# Edits to a minibinder against ribosomal protein uL23

The target is uL23, a protein of the large ribosomal subunit from Euryarchaeota. Its site is a largely hydrophobic surface formed by helices, strands and loops, with polar and charged residues around the rim.

Target sequence: MILKYPYATEKASMIVERDGQLQFIVDRKASKGQIKVAIEKMFDQPVTRVRTLMNNRGEKKAMVSFSNPKAAEEILSRLGIM

Starting binder sequence: SGPSPAEANENMFTAVAVDILAAVVEILAEMFHRGRITKAQARERIQIIYGLVRQLMREAGDDAENRARVRGLQRTLDRLLDEANQ

The two are predicted to dock like this:
Amino acid sequence: MILKYPYATEKASMIVERDGQLQFIVDRKASKGQIKVAIEKMFDQPVTRVRTLMNNRGEKKAMVSFSNPKAAEEILSRLGIM
Amino acid sequence: SGPSPAEANENMFTAVAVDILAAVVEILAEMFHRGRITKAQARERIQIIYGLVRQLMREAGDDAENRARVRGLQRTLDRLLDEANQ
Repeated sequence: MILKYPYATEKASMIVERDGQLQFIVDRKASKGQIKVAIEKMFDQPVTRVRTLMNNRGEKKAMVSFSNPKAAEEILSRLGIM
Repeated sequence: SGPSPAEANENMFTAVAVDILAAVVEILAEMFHRGRITKAQARERIQIIYGLVRQLMREAGDDAENRARVRGLQRTLDRLLDEANQ
């Protein structure tokens, strides 16, 4: 499922893409391991992979994949933003 | 003196969680202000997010930056709840 999040501001861009990833901006110093732990602790969903990249503004974007392919949608739905 | 390596690592876990929650609060505020959710829906979601805010305040410990960011999120939720109750 391709899902864009038109309600989010640029700073608050949480996106669920076709492959069920959760994407958001994090502290530049955050490691992939720290991001994984934070998400698993906060949402109780096992994370299989974290990727990061720097955008044009020097902000670090995290792209998080879950063992449950529906986890990102479930997280956003429980929080009422999807 | 400054935080130990273990304390600095815990502060970063909390900072990442605060980044995520800040994004959620901004999205909720926008949905509410644009009329995409009802006042009742907003109240329910705000209560869920308060639970996460309380957890992050506990985890922020003595880190002034994390505490300040979590308090800012709490104040934003307080304002949204007041609007949802009118």

The 86-residue binder initially engages mainly through helix 1, which runs from target Gln34 past Phe24 and Met14 toward Ile81. All complexes described here are models, and the binding outcomes drawn from them are predicted rather than measured. Each mutant is built on, and ranked against, the best binder so far, called the current lead.

## Alanine in place of Val24

The mutant with alanine in place of Val24 is a far better predicted binder than the start. This helix 1 position keeps target Leu79 and Ile81 but gives up Met14, while binder Glu26 and Glu30 lose contacts with target Thr9 and Tyr7. The smaller side chain may let the helix settle more comfortably, since binder Ala17 now reaches target Met42 and binder Ile20 reaches target Leu79. The edit is carried forward.

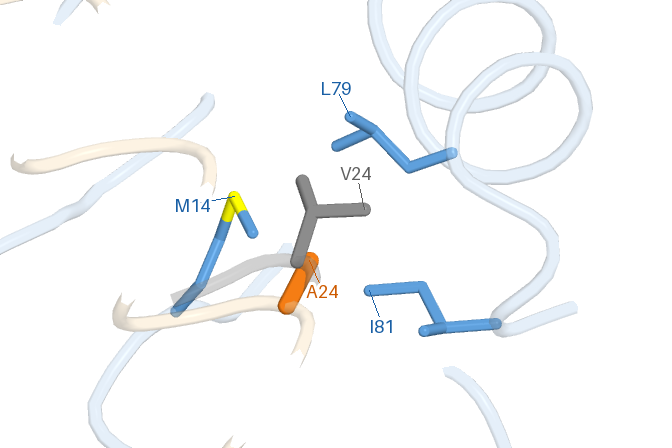
Alanine (orange) in place of Val24 (gray), with target Met14, Leu79 and Ile81 (blue). Throughout, dashed lines are the polar contacts of just the one model drawn; the text counts only contacts that most of the models share.

## Isoleucine in place of Phe13

Isoleucine in place of Phe13, on helix 1, is predicted to be strongly beneficial. In the current lead, phenylalanine rests only on target Val37, whereas isoleucine meets Gln34, Val37 and Ala38. A compact, branched side chain probably fits this target helix better than a ring does. This mutant becomes the current lead.

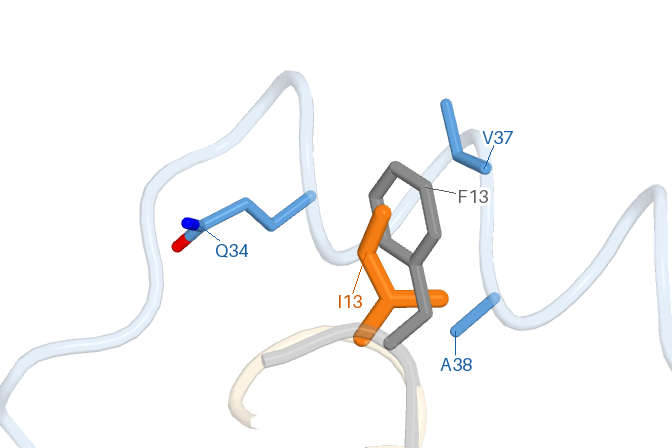
Isoleucine in place of Phe13, with target Gln34, Val37 and Ala38.

## Arginine in place of Gln74

Arginine in place of Gln74 is predicted to be neutral. Neither side chain at this helix 3 position touches the target consistently, so the added charge has no evident partner. Glutamine stays.

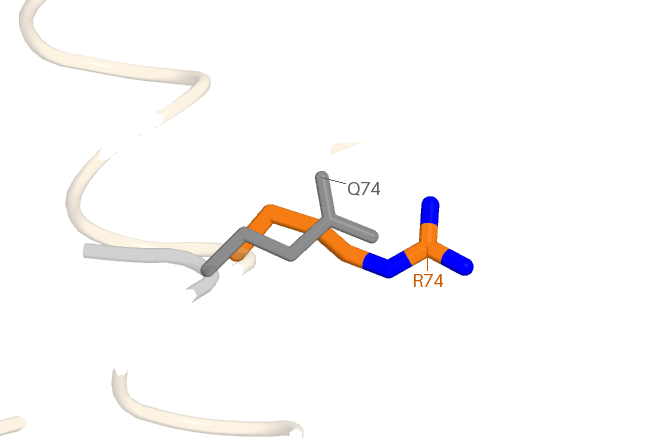
Arginine in place of Gln74, with no target residue near enough to draw.

## Edits at Asp19, Glu26, Glu30 and Arg36

Glutamate in place of Asp19, serine in place of Glu26, asparagine in place of Glu30 and lysine in place of Arg36 are together predicted to be neutral. Binder Asp19 touches target Val26 and hydrogen-bonds to the Asp27 backbone; in a shifted pose, the longer glutamate instead forms a salt bridge with target Lys11. One polar interaction may offset the other. The remaining new residues, in helix 1 and the following loop, make little or no contact. None is kept.

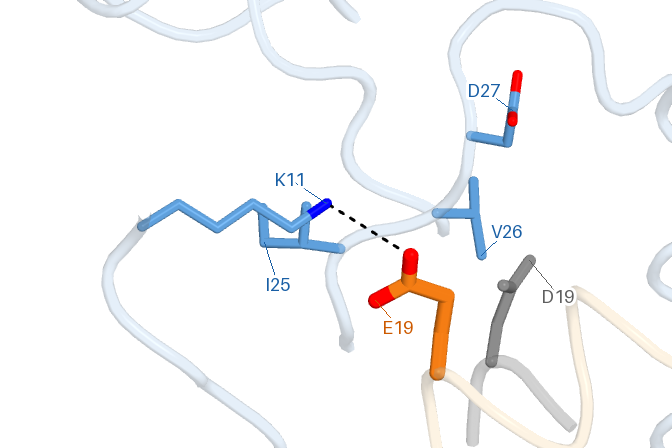
Glutamate in place of Asp19, with target Lys11, Val26 and Asp27.

## Edits at Val16, Ile20, Ile27 and Arg36

With tryptophan in place of Val16, glutamine in place of Ile20, serine in place of Ile27 and isoleucine in place of Arg36, the mutant is a far poorer predicted binder and is dropped. It cannot be placed reliably on the target. In the current lead, Val16 lies against target Ile35 and Ala38, Ile20 against target Met14, Phe24, Phe43 and Leu79, and Ile27 against target Ile81. Added bulk or polarity could disrupt this hydrophobic face, though no single edit can be blamed.

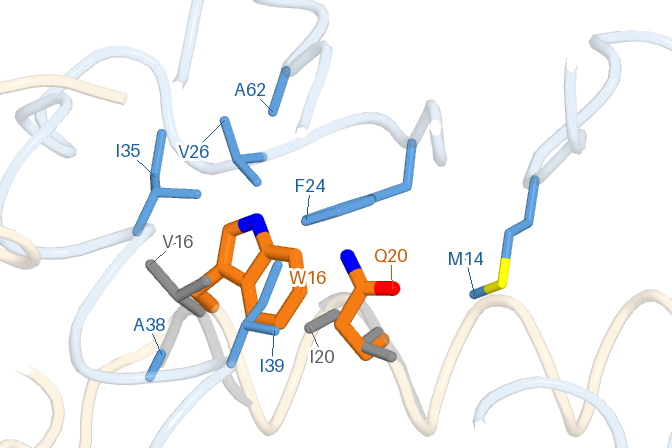
Glutamine in place of Ile20 and tryptophan in place of Val16, overlaid on the current lead's pose, with target Phe24, Ile35 and Ala38.

## Isoleucine in place of Ala23

Isoleucine in place of Ala23 leaves predicted binding about the same. The larger helix 1 side chain keeps target Met14 and adds Ile15, but binder Asp19, Ile20 and Ala24 lose some packing, which may cancel the gain. Alanine is retained.

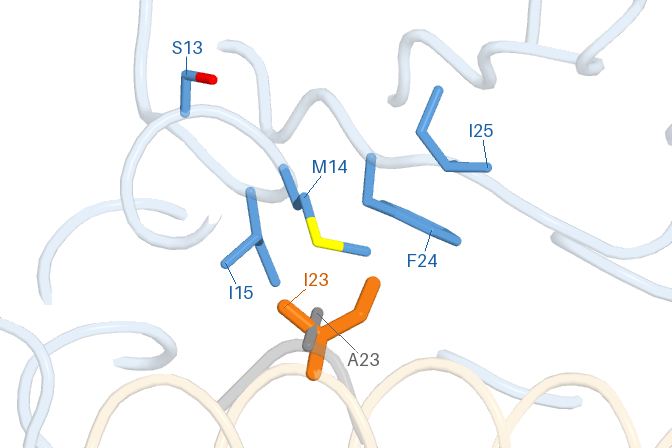
Isoleucine in place of Ala23, with target Met14 and Ile15.

## Glutamate in place of Arg36

Glutamate in place of Arg36 is predicted to be neutral and is not adopted. This binder loop position holds no lasting target contact with either charge, which probably explains its tolerance.

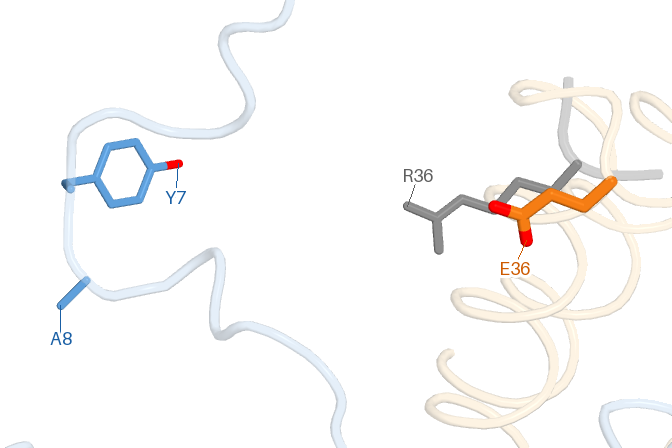
Glutamate in place of Arg36, with target Tyr7 and Ala8.

## Glutamine in place of Glu30

Glutamine in place of Glu30 gives a comparable predicted binder. This helix 1 position loses its contact with target Thr9, suggesting that the contact contributes little. The current lead stands.

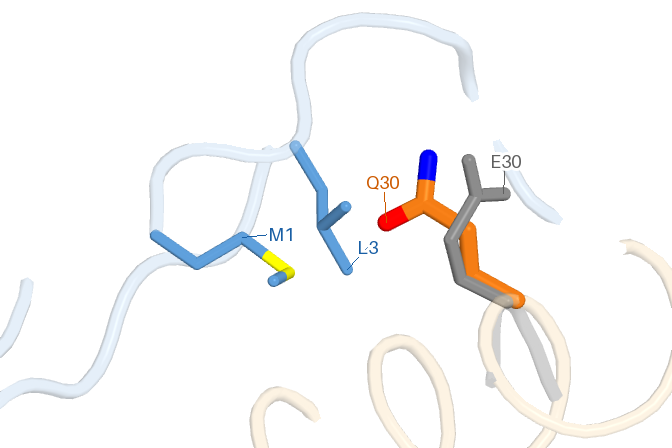
Glutamine in place of Glu30, with the earlier binder overlaid on the new pose beside target Met1 and Leu3.

## Edits at Ile13, Ile20, Ala23 and Arg45

Combining phenylalanine in place of Ile13, lysine in place of Ile20, leucine in place of Ala23 and asparagine in place of Arg45 is predicted to be strongly deleterious. No dependable pose emerges. Lysine would bring a charge among target Met14, Phe24 and Phe43, a plausible cost. However, position 13 also reverts to its less favored residue, and the other edits could disturb packing against target Met14 and Gly80. The mutant is discarded.

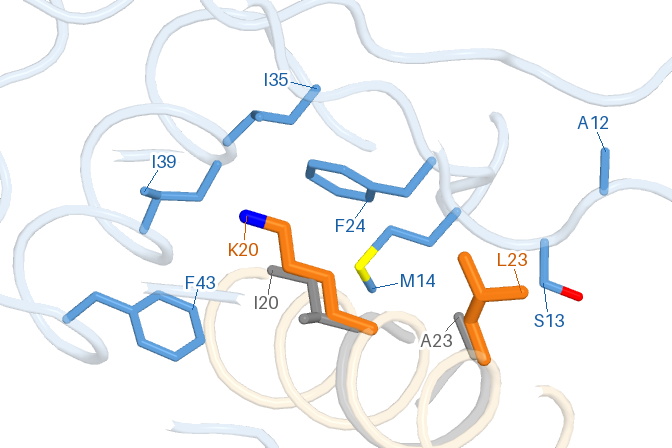
Lysine in place of Ile20 and leucine in place of Ala23, overlaid on the current lead's pose, with target Met14, Phe24 and Phe43.

## Edits at Pro3, Glu26, Ile49 and Glu59

The mutant with isoleucine in place of Pro3 and glutamine in place of each of Glu26, Ile49 and Glu59 is a better predicted binder. On helix 2, Ile49 only grazes target Leu79, whereas the Gln49 amide hydrogen-bonds to its backbone. Binder Gln59 makes fuller contact with target Lys41, while position 26 stays marginal and position 3, in a loop, stays unengaged. The pose shifts, bringing binder Ala17, Ala23 and His33 against target Met42, Ile15 and Tyr5, respectively. The hydrogen bond may help, but no edit is tested alone. All four are carried forward.

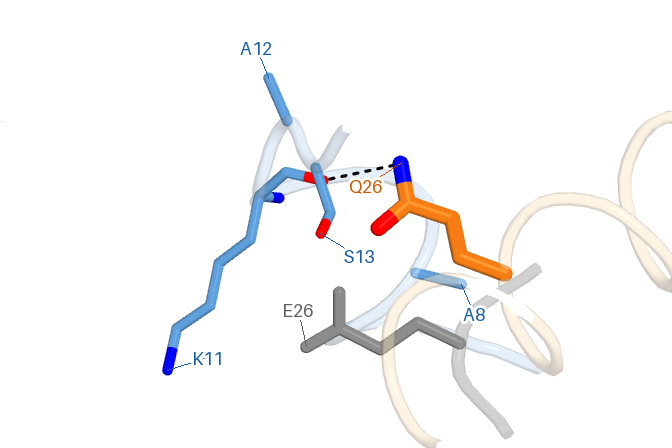
Glutamine in place of Glu26, with target Lys11, Ala12 and Ser13.

## Lysine in place of Gln55

Lysine in place of Gln55, on helix 2, is predicted to be neutral. Glutamine brushes target Met42, while lysine hydrogen-bonds to the backbones of target Lys41 and Met42. Such bonds may gain little over bonds to water, and binder His33 also loses target Tyr5. The edit is not kept.

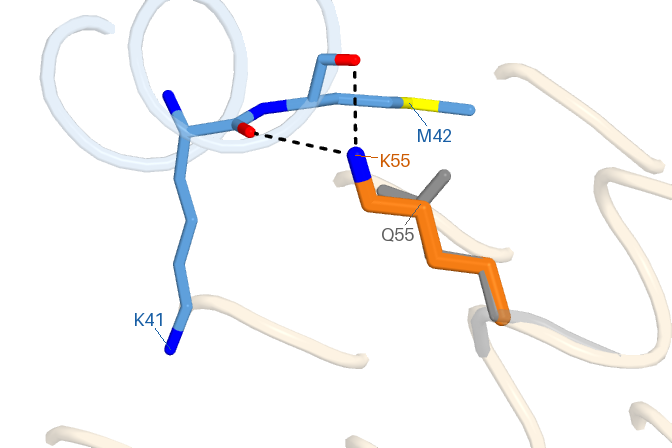
Lysine in place of Gln55, with target Lys41 and Met42.

## Glycine in place of Ala23

With glycine in place of Ala23, predicted binding is essentially unchanged. Alanine rests against target Ser13 and Ile15, which glycine only skims. As isoleucine is also tolerated, packing here appears to matter little. Alanine stays.

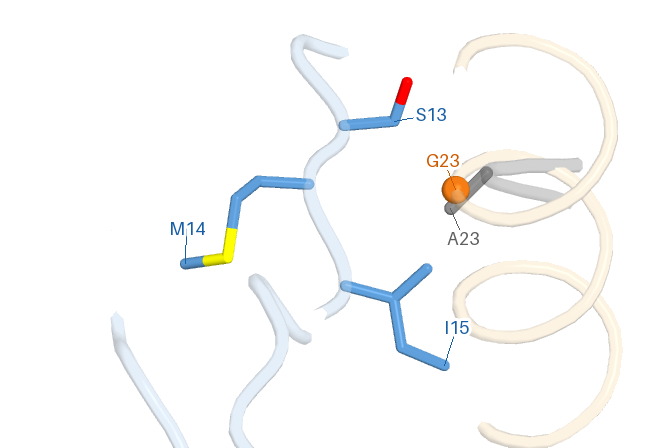
Glycine in place of Ala23, with target Ser13, Met14 and Ile15.

## Tyrosine in place of Ile27

Tyrosine in place of Ile27 is predicted to be neutral. The ring, late in helix 1, keeps target Ile81 and adds Met14. Losses may balance this: binder His33 leaves target Tyr5, and binder Arg45 gives up its hydrogen bond to target Gly80. The current lead is unchanged.

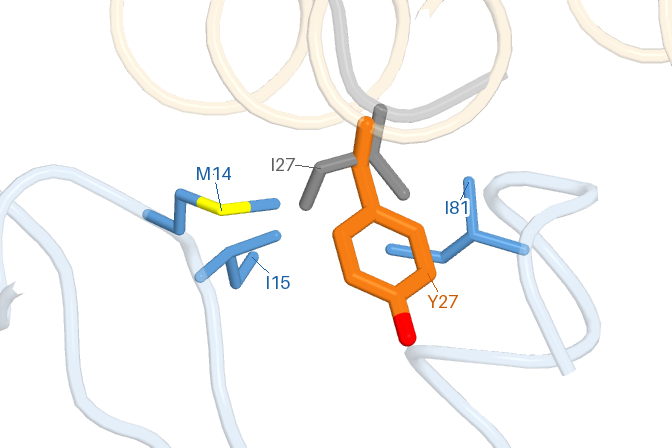
Tyrosine in place of Ile27, with target Met14, Ile15 and Ile81.

## Edits at Ile13, Ile20, Ile27 and Gln49

Leucine in place of Ile13, glutamine in place of Ile20, methionine in place of Ile27 and valine in place of Gln49 yield a far poorer predicted binder, whose placement is uncertain. Glutamine would put a polar amide among target Phe24, Ile39, Phe43 and Leu79, and the valine side chain cannot hydrogen-bond to the Leu79 backbone. Either could contribute, as could the reshaped side chains at 13 and 27. None is retained.

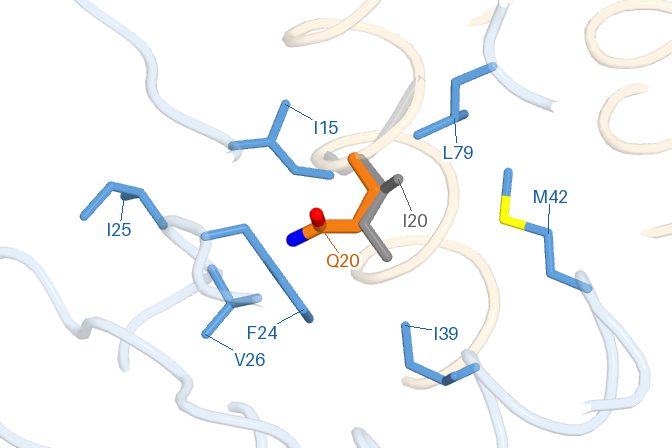
Glutamine in place of Ile20, overlaid on the current lead's pose, with target Phe24, Ile39 and Leu79.

## Tryptophan in place of Ala17

Tryptophan in place of Ala17 is predicted to be strongly deleterious. The indole keeps target Met42, touches Ala38 and hydrogen-bonds to the Ala38 backbone. Yet the pose moves, and binder Ile20, Ala23 and His33 lose target Ile39, Ile15 and Tyr5, respectively. Its bulk probably displaces helix 1, outweighing the local gains. Alanine is kept.

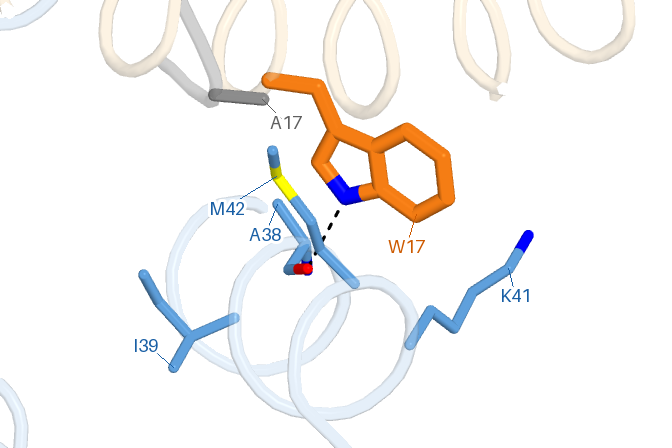
Tryptophan in place of Ala17, with target Ala38, Ile39 and Met42.

## Edits at Arg45, Ile48, Leu52 and Arg79

The mutant carrying tryptophan in place of Arg45, phenylalanine in place of Ile48, lysine in place of Leu52 and lysine in place of Arg79 is a far poorer predicted binder and is set aside. In the current lead, helix 2 meets target Gly80 through Arg45 and Ile48, and target Leu79 through Leu52; binder Arg79, on helix 3, touches target Tyr5. Large rings may crowd the target loop, and a charge may suit target Leu79 poorly, but without a reliable pose the cause remains unresolved.

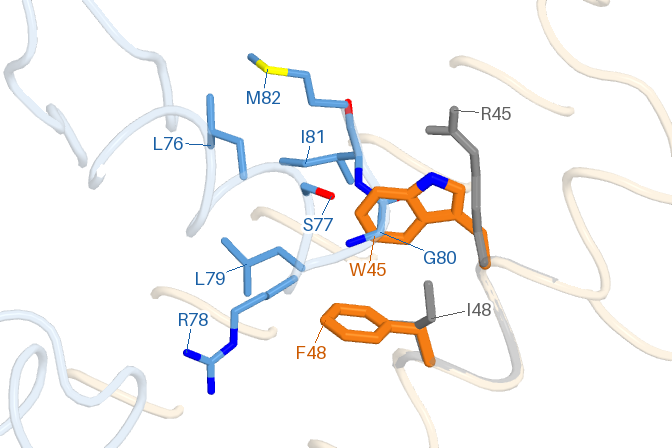
Tryptophan in place of Arg45 and phenylalanine in place of Ile48, overlaid on the current lead's pose, with target Leu79, Gly80 and Ile81.

## The final design and what the predictions favor

The best design overall carries Ile3, Ile13, Ala24, Gln26, Gln49 and Gln59. It is a far better predicted binder than the start, and its interface is modeled with confidence.

Final binder sequence: SGISPAEANENMITAVAVDILAAAVQILAEMFHRGRITKAQARERIQIQYGLVRQLMRQAGDDAENRARVRGLQRTLDRLLDEANQ

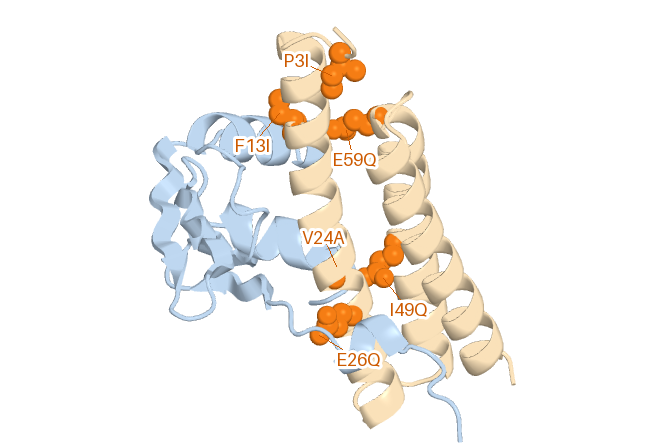
The final complex, with the target pale blue, the binder pale orange and side chains that differ from the start as orange spheres.

The predictions favor a hydrophobic face on binder helix 1, with branched aliphatic residues at 13, 16 and 20 meeting the target helix around Ala38 and the patch around Phe24. Single edits give the clearest preferences: isoleucine over phenylalanine at 13, alanine over tryptophan at 17 and alanine over valine at 24. Binder positions 23, 27, 30, 36, 55 and 74 tolerate the single edits tried.

Helix 2 supports this face at target Leu79 and Gly80, with hydrogen-bond donors at 45 and 49 and aliphatic residues at 48 and 52, although the evidence comes from combined edits. Helix 3 covers target Tyr5 and Tyr7. The predictions argue against bulk at binder positions 17 and 24 and, less conclusively, against polar or charged residues at 20 and large rings at 45 and 48 combined with a charge at 52.